The target is septation protein SpoVG from Phytoplasma, and the binder is a nanobody. The site is a group of target strands, together with neighbouring loops and part of a helix.

Target sequence: MGTFENEDSQSNLQVTNVKVNLYPNSKTRLRGKASITLNDCFVVHGIKIIEGERSLFIAMPSTKNSKGVYIDIAHPITQETRQMIEEECKKVFQEVTENNSQLEGNGPIEDDILSV

Starting nanobody: EVQLVESGGGLVQPGRSLTLSCAASGFTVHGYAMGWYRQAPGKQRELVAAIILYLINYADSVKGRFTISRDNAKNSIYLQMNSLRPEDTALYYCAKGEPGSWTPILKGTNLYWGQGTQVTVSS

Computed backbone of the complex, before any changes:
Amino acid sequence: MGTFENEDSQSNLQVTNVKVNLYPNSKTRLRGKASITLNDCFVVHGIKIIEGERSLFIAMPSTKNSKGVYIDIAHPITQETRQMIEEECKKVFQEVTENNSQLEGNGPIEDDILSV
Amino acid sequence: EVQLVESGGGLVQPGRSLTLSCAASGFTVHGYAMGWYRQAPGKQRELVAAIILYLINYADSVKGRFTISRDNAKNSIYLQMNSLRPEDTALYYCAKGEPGSWTPILKGTNLYWGQGTQVTVSS
Repeated sequence: MGTFENEDSQSNLQVTNVKVNLYPNSKTRLRGKASITLNDCFVVHGIKIIEGERSLFIAMPSTKNSKGVYIDIAHPITQETRQMIEEECKKVFQEVTENNSQLEGNGPIEDDILSV
Repeated sequence: EVQLVESGGGLVQPGRSLTLSCAASGFTVHGYAMGWYRQAPGKQRELVAAIILYLINYADSVKGRFTISRDNAKNSIYLQMNSLRPEDTALYYCAKGEPGSWTPILKGTNLYWGQGTQVTVSS
């Protein structure tokens, strides 16, 4: 807020790329991890895609601080931005899942979340 | 039409136990940051406990005595309060944060609040 003269409710922040790594054989509810690129200039790693009871959930990357408290590393502060990030991550997750089904092979899933 | 309805408050003696319930409607609690806050007379609201999926944060003053839990089938969260002390006397609020994010529930900003249930611990 406040980096531009424009104060209306529309966000200038855009997700310009999403990379999803699948975890199809995970023994937990984790189904994938996402990295998003914002405005072609900033990357957030470690977004989790988690299977819930009836739908997928997106969890922002968090860390455990020295007091043992889980805190966000990065998170949206507006509903519009939160919905945009969630929608983009879920869309790419579905696309990547469909591409793996079409490969028919048991080839390894690329899981290089440390690359940047 | 989000609603949070707390129940289970009351007057109890020190050392006893009490369970608070928060029934939610208008959304599914499972993916949201949900929590309990409390406000003692003359004090600011403070976080007691919060839960997202399988991760839980507790305030230091209640660790080992209080347990937050979630029942997805009843769309509810609970606070089991053991070994109650007079300083636990407060109005306890259920709070709804955002999906998948800790910051709103930890900071107490942009939360949806219930009406609260009074817990009084005294001889």

Numbering is sequential along each chain, not an antibody scheme. At the start, the binder's CDR2 rests on target I50, V69 and Y70. In CDR3, binder E98 forms a salt bridge with target R82, while binder G100, W102 and T103 meet target M60, Y70 to D72, and H75.

All structures and binding outcomes here are computed predictions, not measurements. Each candidate adds one substitution to the working design, the best so far, and is compared with it.

## Candidate 1: G100F

Against the working design, the G100F variant is predicted to bind more weakly. Binder G100, in CDR3, shares a backbone-to-backbone hydrogen bond with target M60. The variant has no reliable placement on the target, so its contacts cannot be read. A ring may be hard to accommodate where the two backbones run so close. G100 stays.

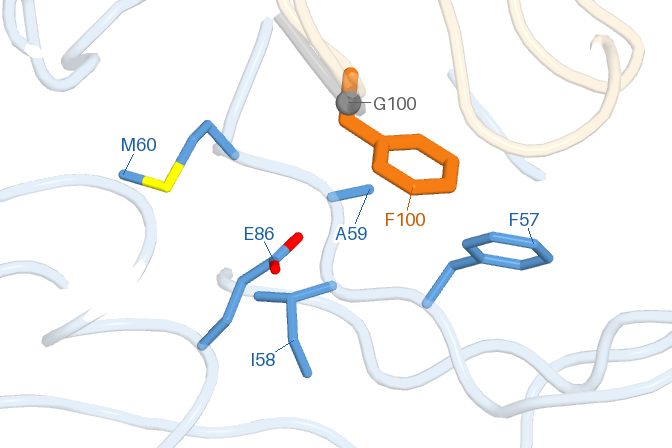
G100F near target F57, I58, A59 and M60, with the old side chain in gray, the new one in orange and target residues in blue. Only one of the repeated predictions is pictured each time, with dashes for its possible hydrogen bonds; some don't hold up in repeat predictions, and the text doesn't count them.

## Candidate 2: L55Y

L55Y in the binder produces predicted binding about equivalent to the working design's. Leucine and tyrosine at this CDR2 position both lie against target Y70. The aromatic ring seems to add little to what leucine already supplies, and L55 stays.

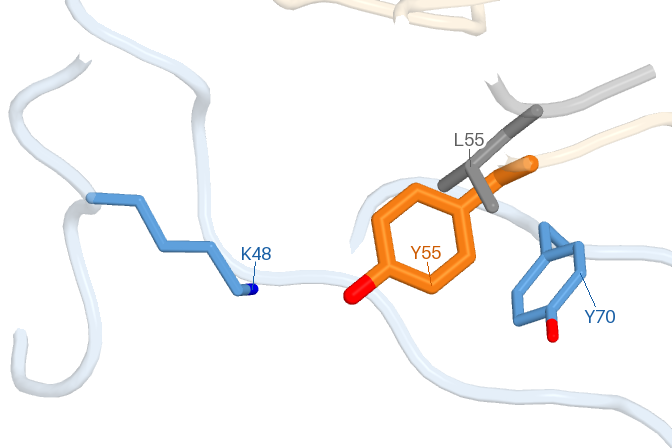
L55Y beside target K48 and Y70.

## Candidate 3: L106F

The binder bearing L106F is predicted to perform like the working design. Binder L106, in CDR3, only grazes target V69, Y70 and I71, whereas phenylalanine settles against V69. That firmer hydrophobic contact brings no evident benefit and is not carried forward.

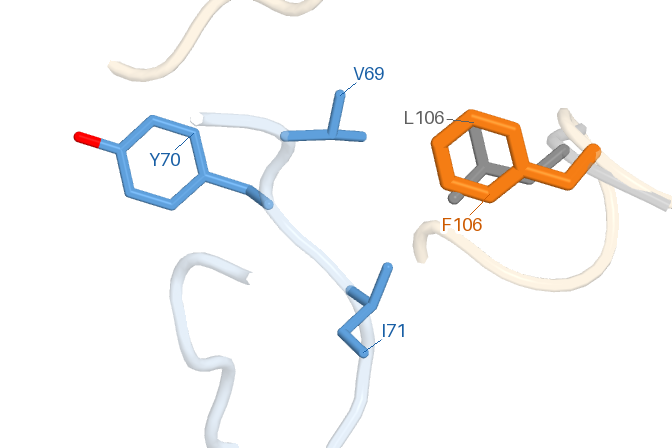
L106F beside target V69, Y70 and I71.

## Candidate 4: G100Y

The G100Y variant's predicted affinity decreases. Glycine's backbone pairs with that of target M60, but with tyrosine the binder cannot be positioned with confidence. This echoes phenylalanine and suggests that a hydroxyl does not offset the ring's bulk. Glycine is kept.

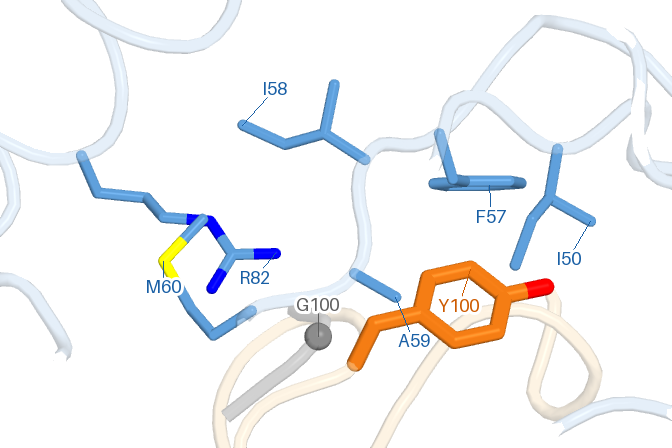
G100Y among target I50, F57 to M60, and R82.

## Candidate 5: T103G

As a result of T103G, computed affinity decreases. Binder T103, in CDR3, hydrogen-bonds to target D72 through both backbone and side chain, and it bonds to and leans on target H75. The variant's placement is uncertain. Glycine has no hydroxyl for these polar partners and may also loosen the loop, so T103 stays.

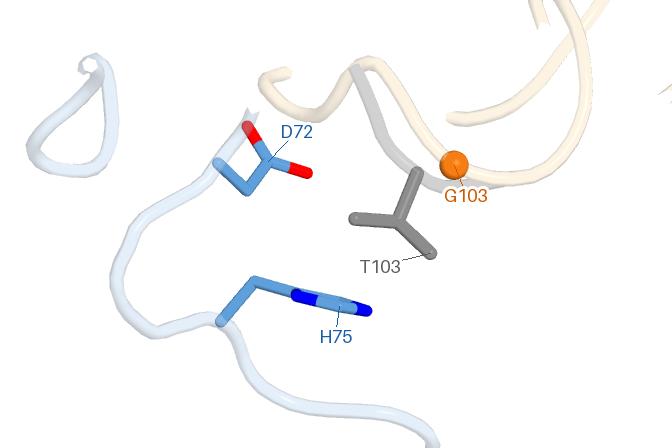
T103G beside target D72 and H75.

## Candidate 6: T28E

The T28E variant's engagement with the target is predicted to intensify greatly. Binder T28, in CDR1, has no lasting contact with the target. Glutamate lies against target E53, R54 and F57 and hydrogen-bonds to the R54 backbone. Its greater reach, and a carboxylate suited to backbone NH groups, probably give CDR1 an anchor on this loop. E28 joins the working design.

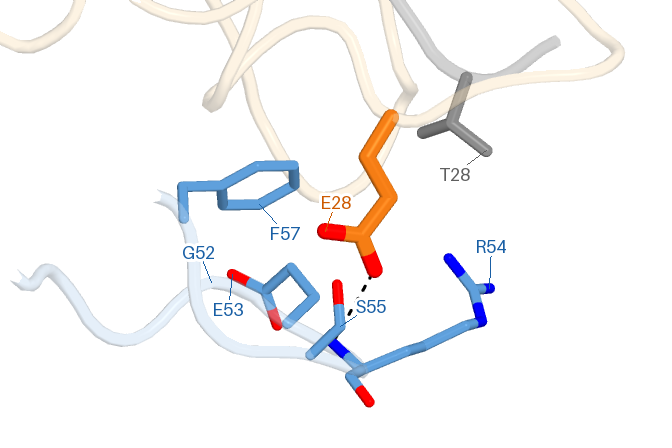
T28E beside target G52 to S55 and F57.

## Candidate 7: G100Y

Versus the working design, now carrying E28, the G100Y variant is predicted to bind far more weakly. Tyrosine keeps the backbone bond to target M60 and presses on target F57, I58 and A59, while binder S101 gains a hydrogen bond to target D72. However, binder E28 loses its packing against target E53 and F57. Making room for the ring appears to shift the binder at the expense of CDR1. G100 stays.

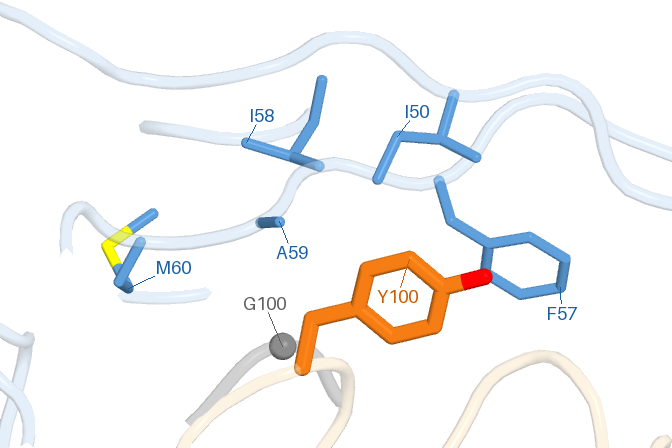
G100Y among target I50 and F57 to M60.

## Candidate 8: P99E

P99E, compared with the working design, produces roughly equivalent modelled binding. Binder P99, in CDR3, rests on target R82. Glutamate instead touches target F57, hydrogen-bonds to the backbone of target I58 and forms a salt bridge with target K90. It also approaches target E86, and repulsion between the two acids may offset those gains. P99 is kept.

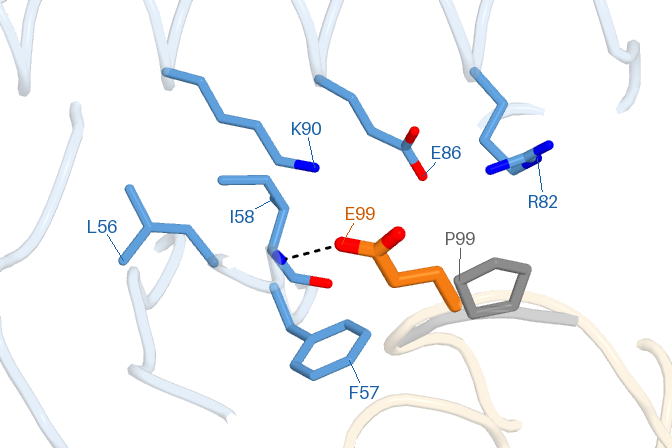
P99E among target F57, I58, R82, E86 and K90.

## Candidate 9: Y54V

The binder bearing Y54V is expected to perform much like the working design. Binder Y54, in CDR2, lies against S115 and V116 at the target's C-terminus, while valine finds no consistent partner. Contact with that tail therefore seems to be worth little. The working design is unchanged.

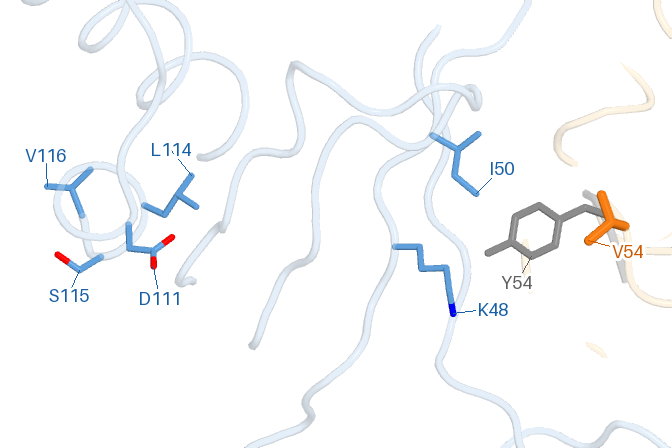
Y54V near target K48, I50, S115 and V116.

## Candidate 10: W102K

The W102K variant's predicted affinity falls sharply. Binder W102, in CDR3, sits against target Y70 and I71, and its backbone hydrogen-bonds to target D72. No dependable arrangement emerges for the lysine variant. A flexible, charged side chain is probably a poor replacement for a broad ring on this strand. W102 stays.

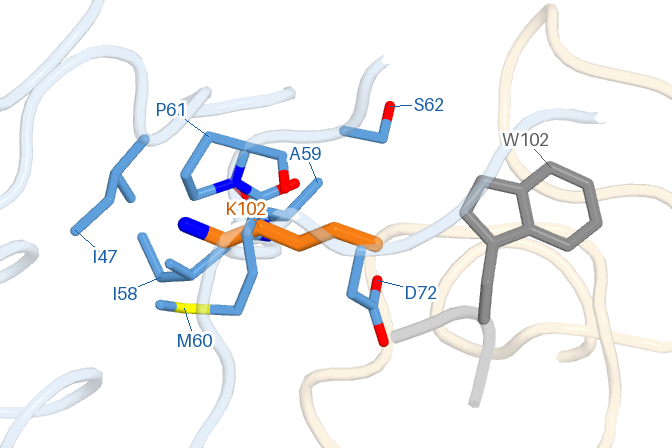
W102K, laid onto the earlier design's pose, near target I47, I58 to S62, and D72.

## Candidate 11: E28S

As a result of E28S, predicted affinity decreases. Glutamate contacts target E53, R54 and F57 and bonds to the R54 backbone, whereas serine merely brushes E53. Binder L53 picks up a contact with target F57, which does not make up the difference. Serine is probably too short to hold the loop, and E28 stays.

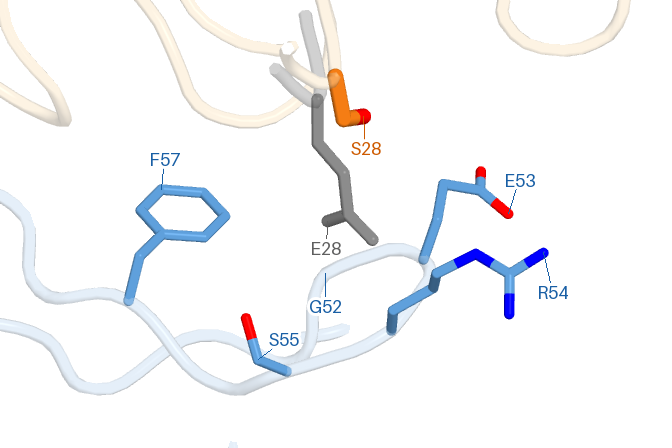
E28S beside target G52 to S55 and F57.

## Candidate 12: E28Q

With E28Q, modelled engagement with the target fades. Glutamine only skims target R54 and F57 and lacks glutamate's bond to the R54 backbone. Since the two side chains are nearly the same size, the carboxylate appears to matter as well as reach. E28 is kept.

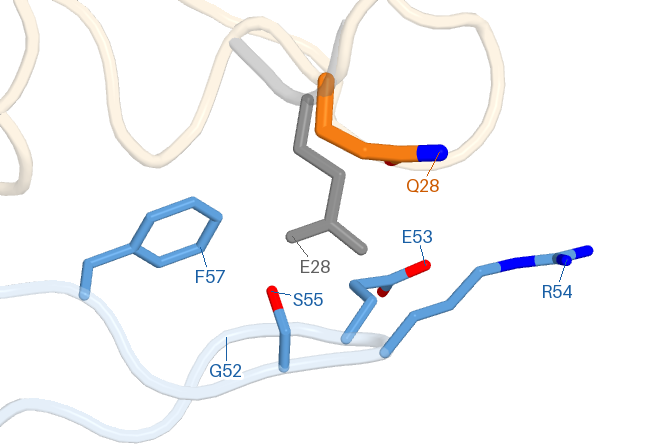
E28Q beside target G52 to S55 and F57.

## Candidate 13: Y54E

Set against the working design, the Y54E variant is predicted to bind more tightly. This CDR2 position gives up tyrosine's contact with target S115 and V116 and forms a salt bridge with target K48. The charge pairing may contribute, since valine also leaves the tail but brings no gain. E54 is carried forward.

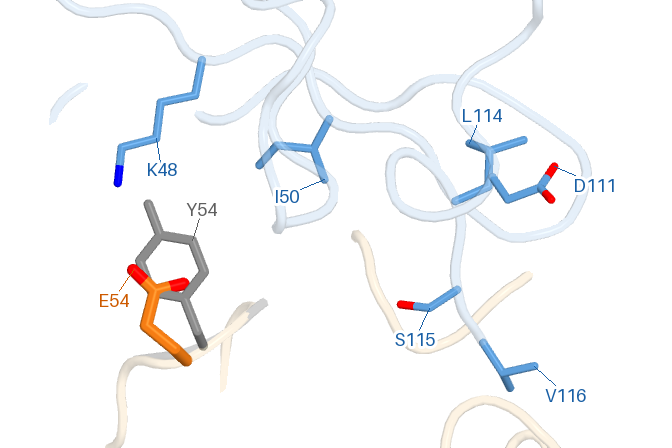
Y54E near target K48, I50, S115 and V116.

## Candidate 14: E54S

E54S in the binder produces about equivalent predicted binding. Serine loses the salt bridge to target K48 and makes no persistent contact in its place. The bridge alone therefore cannot account for glutamate's advantage over tyrosine. A smaller polar residue may simply suit this spot, but the contacts do not settle the matter. E54 stays.

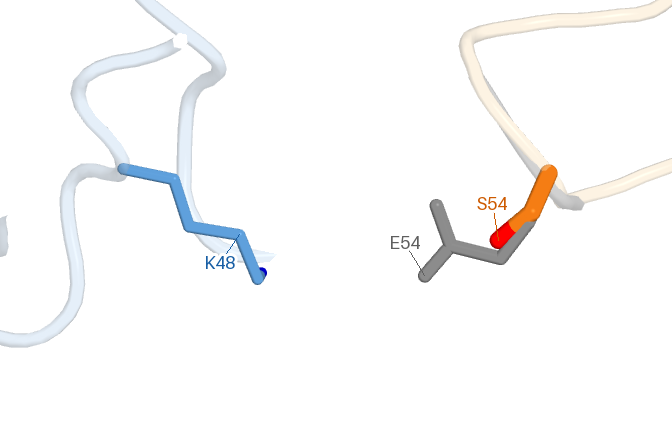
E54S beside target K48.

## Candidate 15: W102M

The binder bearing W102M is predicted to underperform the working design. Methionine keeps the backbone bond to target D72 but loses tryptophan's packing on target Y70 and I71. Binder S101 gains a hydrogen bond to target D72, while binder E54 loses its bridge to target K48 and binder T103 its bond to target H75. Together with the lysine result, this suggests that the ring both covers the strand and helps seat the binder. W102 is kept.

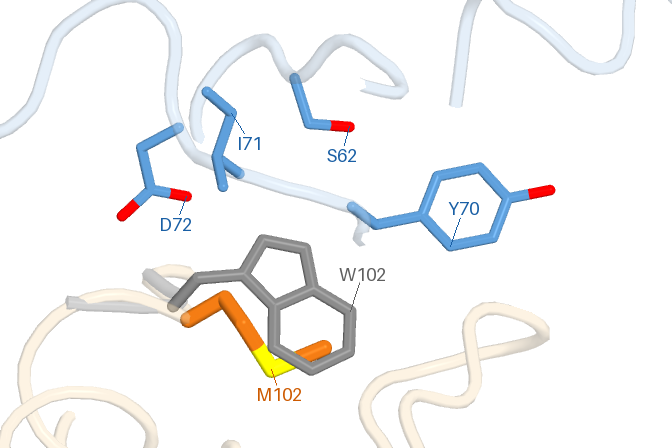
W102M beside target S62, Y70, I71 and D72.

## Candidate 16: E28Q

With binder E54 now in place, the E28Q variant's computed affinity decreases. Both side chains here hydrogen-bond to the backbone of target E53 and R54 and contact target R54 and F57, but glutamine loses the packing on target G52 and E53. In both backgrounds, the neutral amide seems to fit this loop less snugly than the carboxylate. E28 stays.

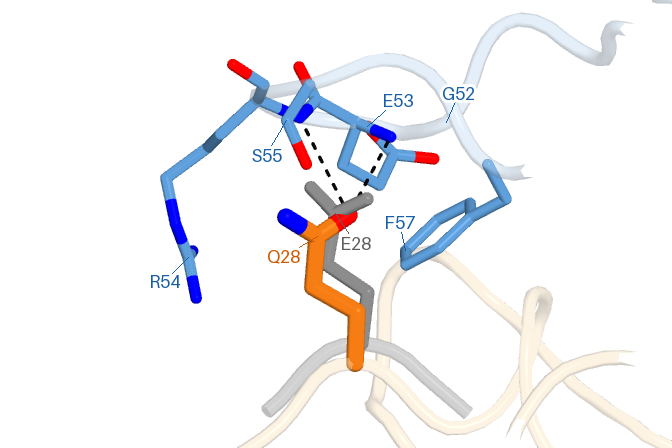
E28Q with target G52, E53, R54, S55 and F57.

## Candidate 17: S101Y

As a result of S101Y, predicted affinity increases. Binder S101, in CDR3, hydrogen-bonds to target R82. Tyrosine instead nestles among target M60, D72, H75, P76 and R82 and bonds to the P76 backbone, while binder W102 gains packing on target D72. The ring plausibly fills space that serine leaves empty, with a hydroxyl suited to the partly polar surroundings. Y101 joins the working design.

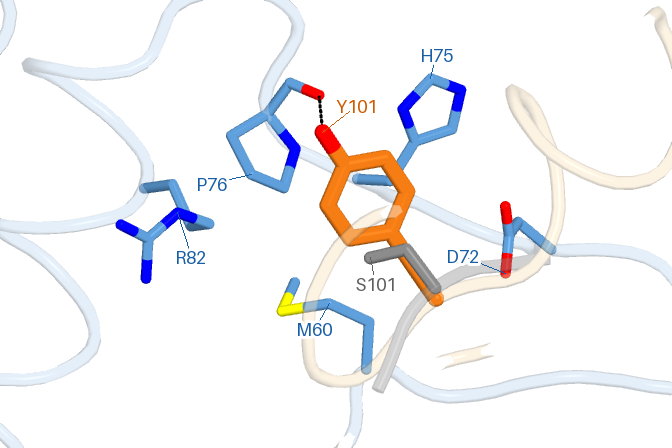
S101Y among target M60, D72, H75, P76 and R82.

## Candidate 18: L53F

The L53F variant's engagement with the target is expected to intensify. Binder L53, in CDR2, touches target I50, and phenylalanine extends that contact to target F57 and A59. Binder Y32 also comes against target F57 and binder E98 bonds to target Q79, although binder Y101 loses its bond to the backbone of target P76. Fuller coverage of this hydrophobic patch is the likely benefit. F53 is carried forward.

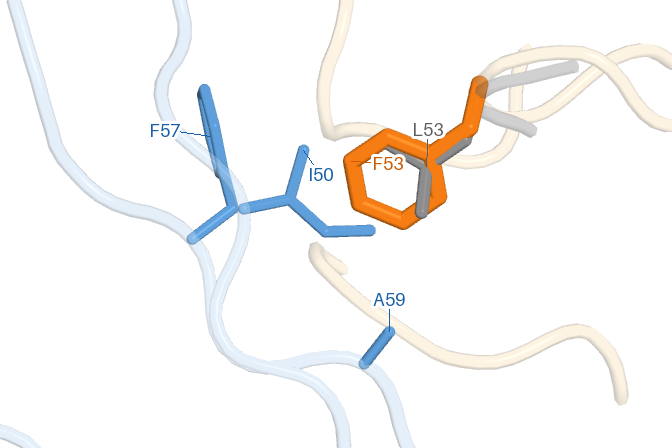
L53F beside target I50, F57 and A59.

## The resulting design

The best design overall combines T28E, L53F, Y54E and S101Y, and it is predicted to bind far more tightly than the start, with a confidently modelled interface.

Final nanobody: EVQLVESGGGLVQPGRSLTLSCAASGFEVHGYAMGWYRQAPGKQRELVAAIIFELINYADSVKGRFTISRDNAKNSIYLQMNSLRPEDTALYYCAKGEPGYWTPILKGTNLYWGQGTQVTVSS

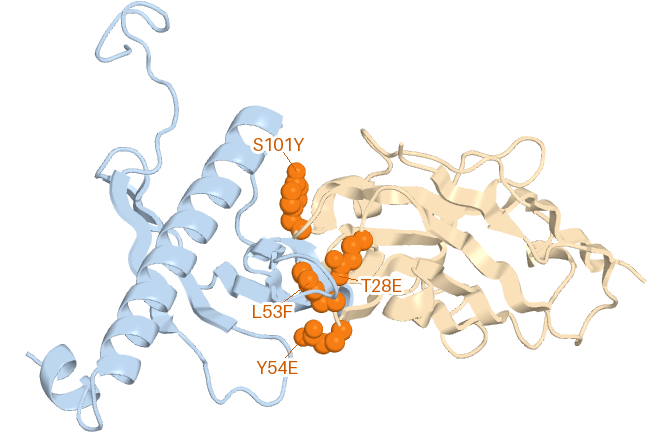
The whole final complex, with the target in pale blue, the binder in pale orange and the side chains that differ from the start as orange spheres.

## What the predictions favor

In CDR3, the predictions favor glycine at binder position 100, paired with the backbone of target M60, and tyrosine at 101 among target M60, H75, P76 and R82. They also favor tryptophan at 102 over target Y70 and I71, and threonine at 103 for hydrogen bonds to target D72 and H75.

In CDR1, they favor glutamate at 28, reaching the backbone of target E53 and R54. In CDR2, they favor phenylalanine at 53 on target I50, F57 and A59, and either glutamate or serine at binder position 54. Binder N57 and E98 also bond to target Y70 and R82 respectively, but no candidate tests them.

The substitutions tried at binder positions 55, 99 and 106 make little predicted difference, so a new contact need not mean a gain. The changes to avoid, by these predictions, are an aromatic ring at 100, lysine or methionine at 102, glycine at 103, and serine or glutamine at 28.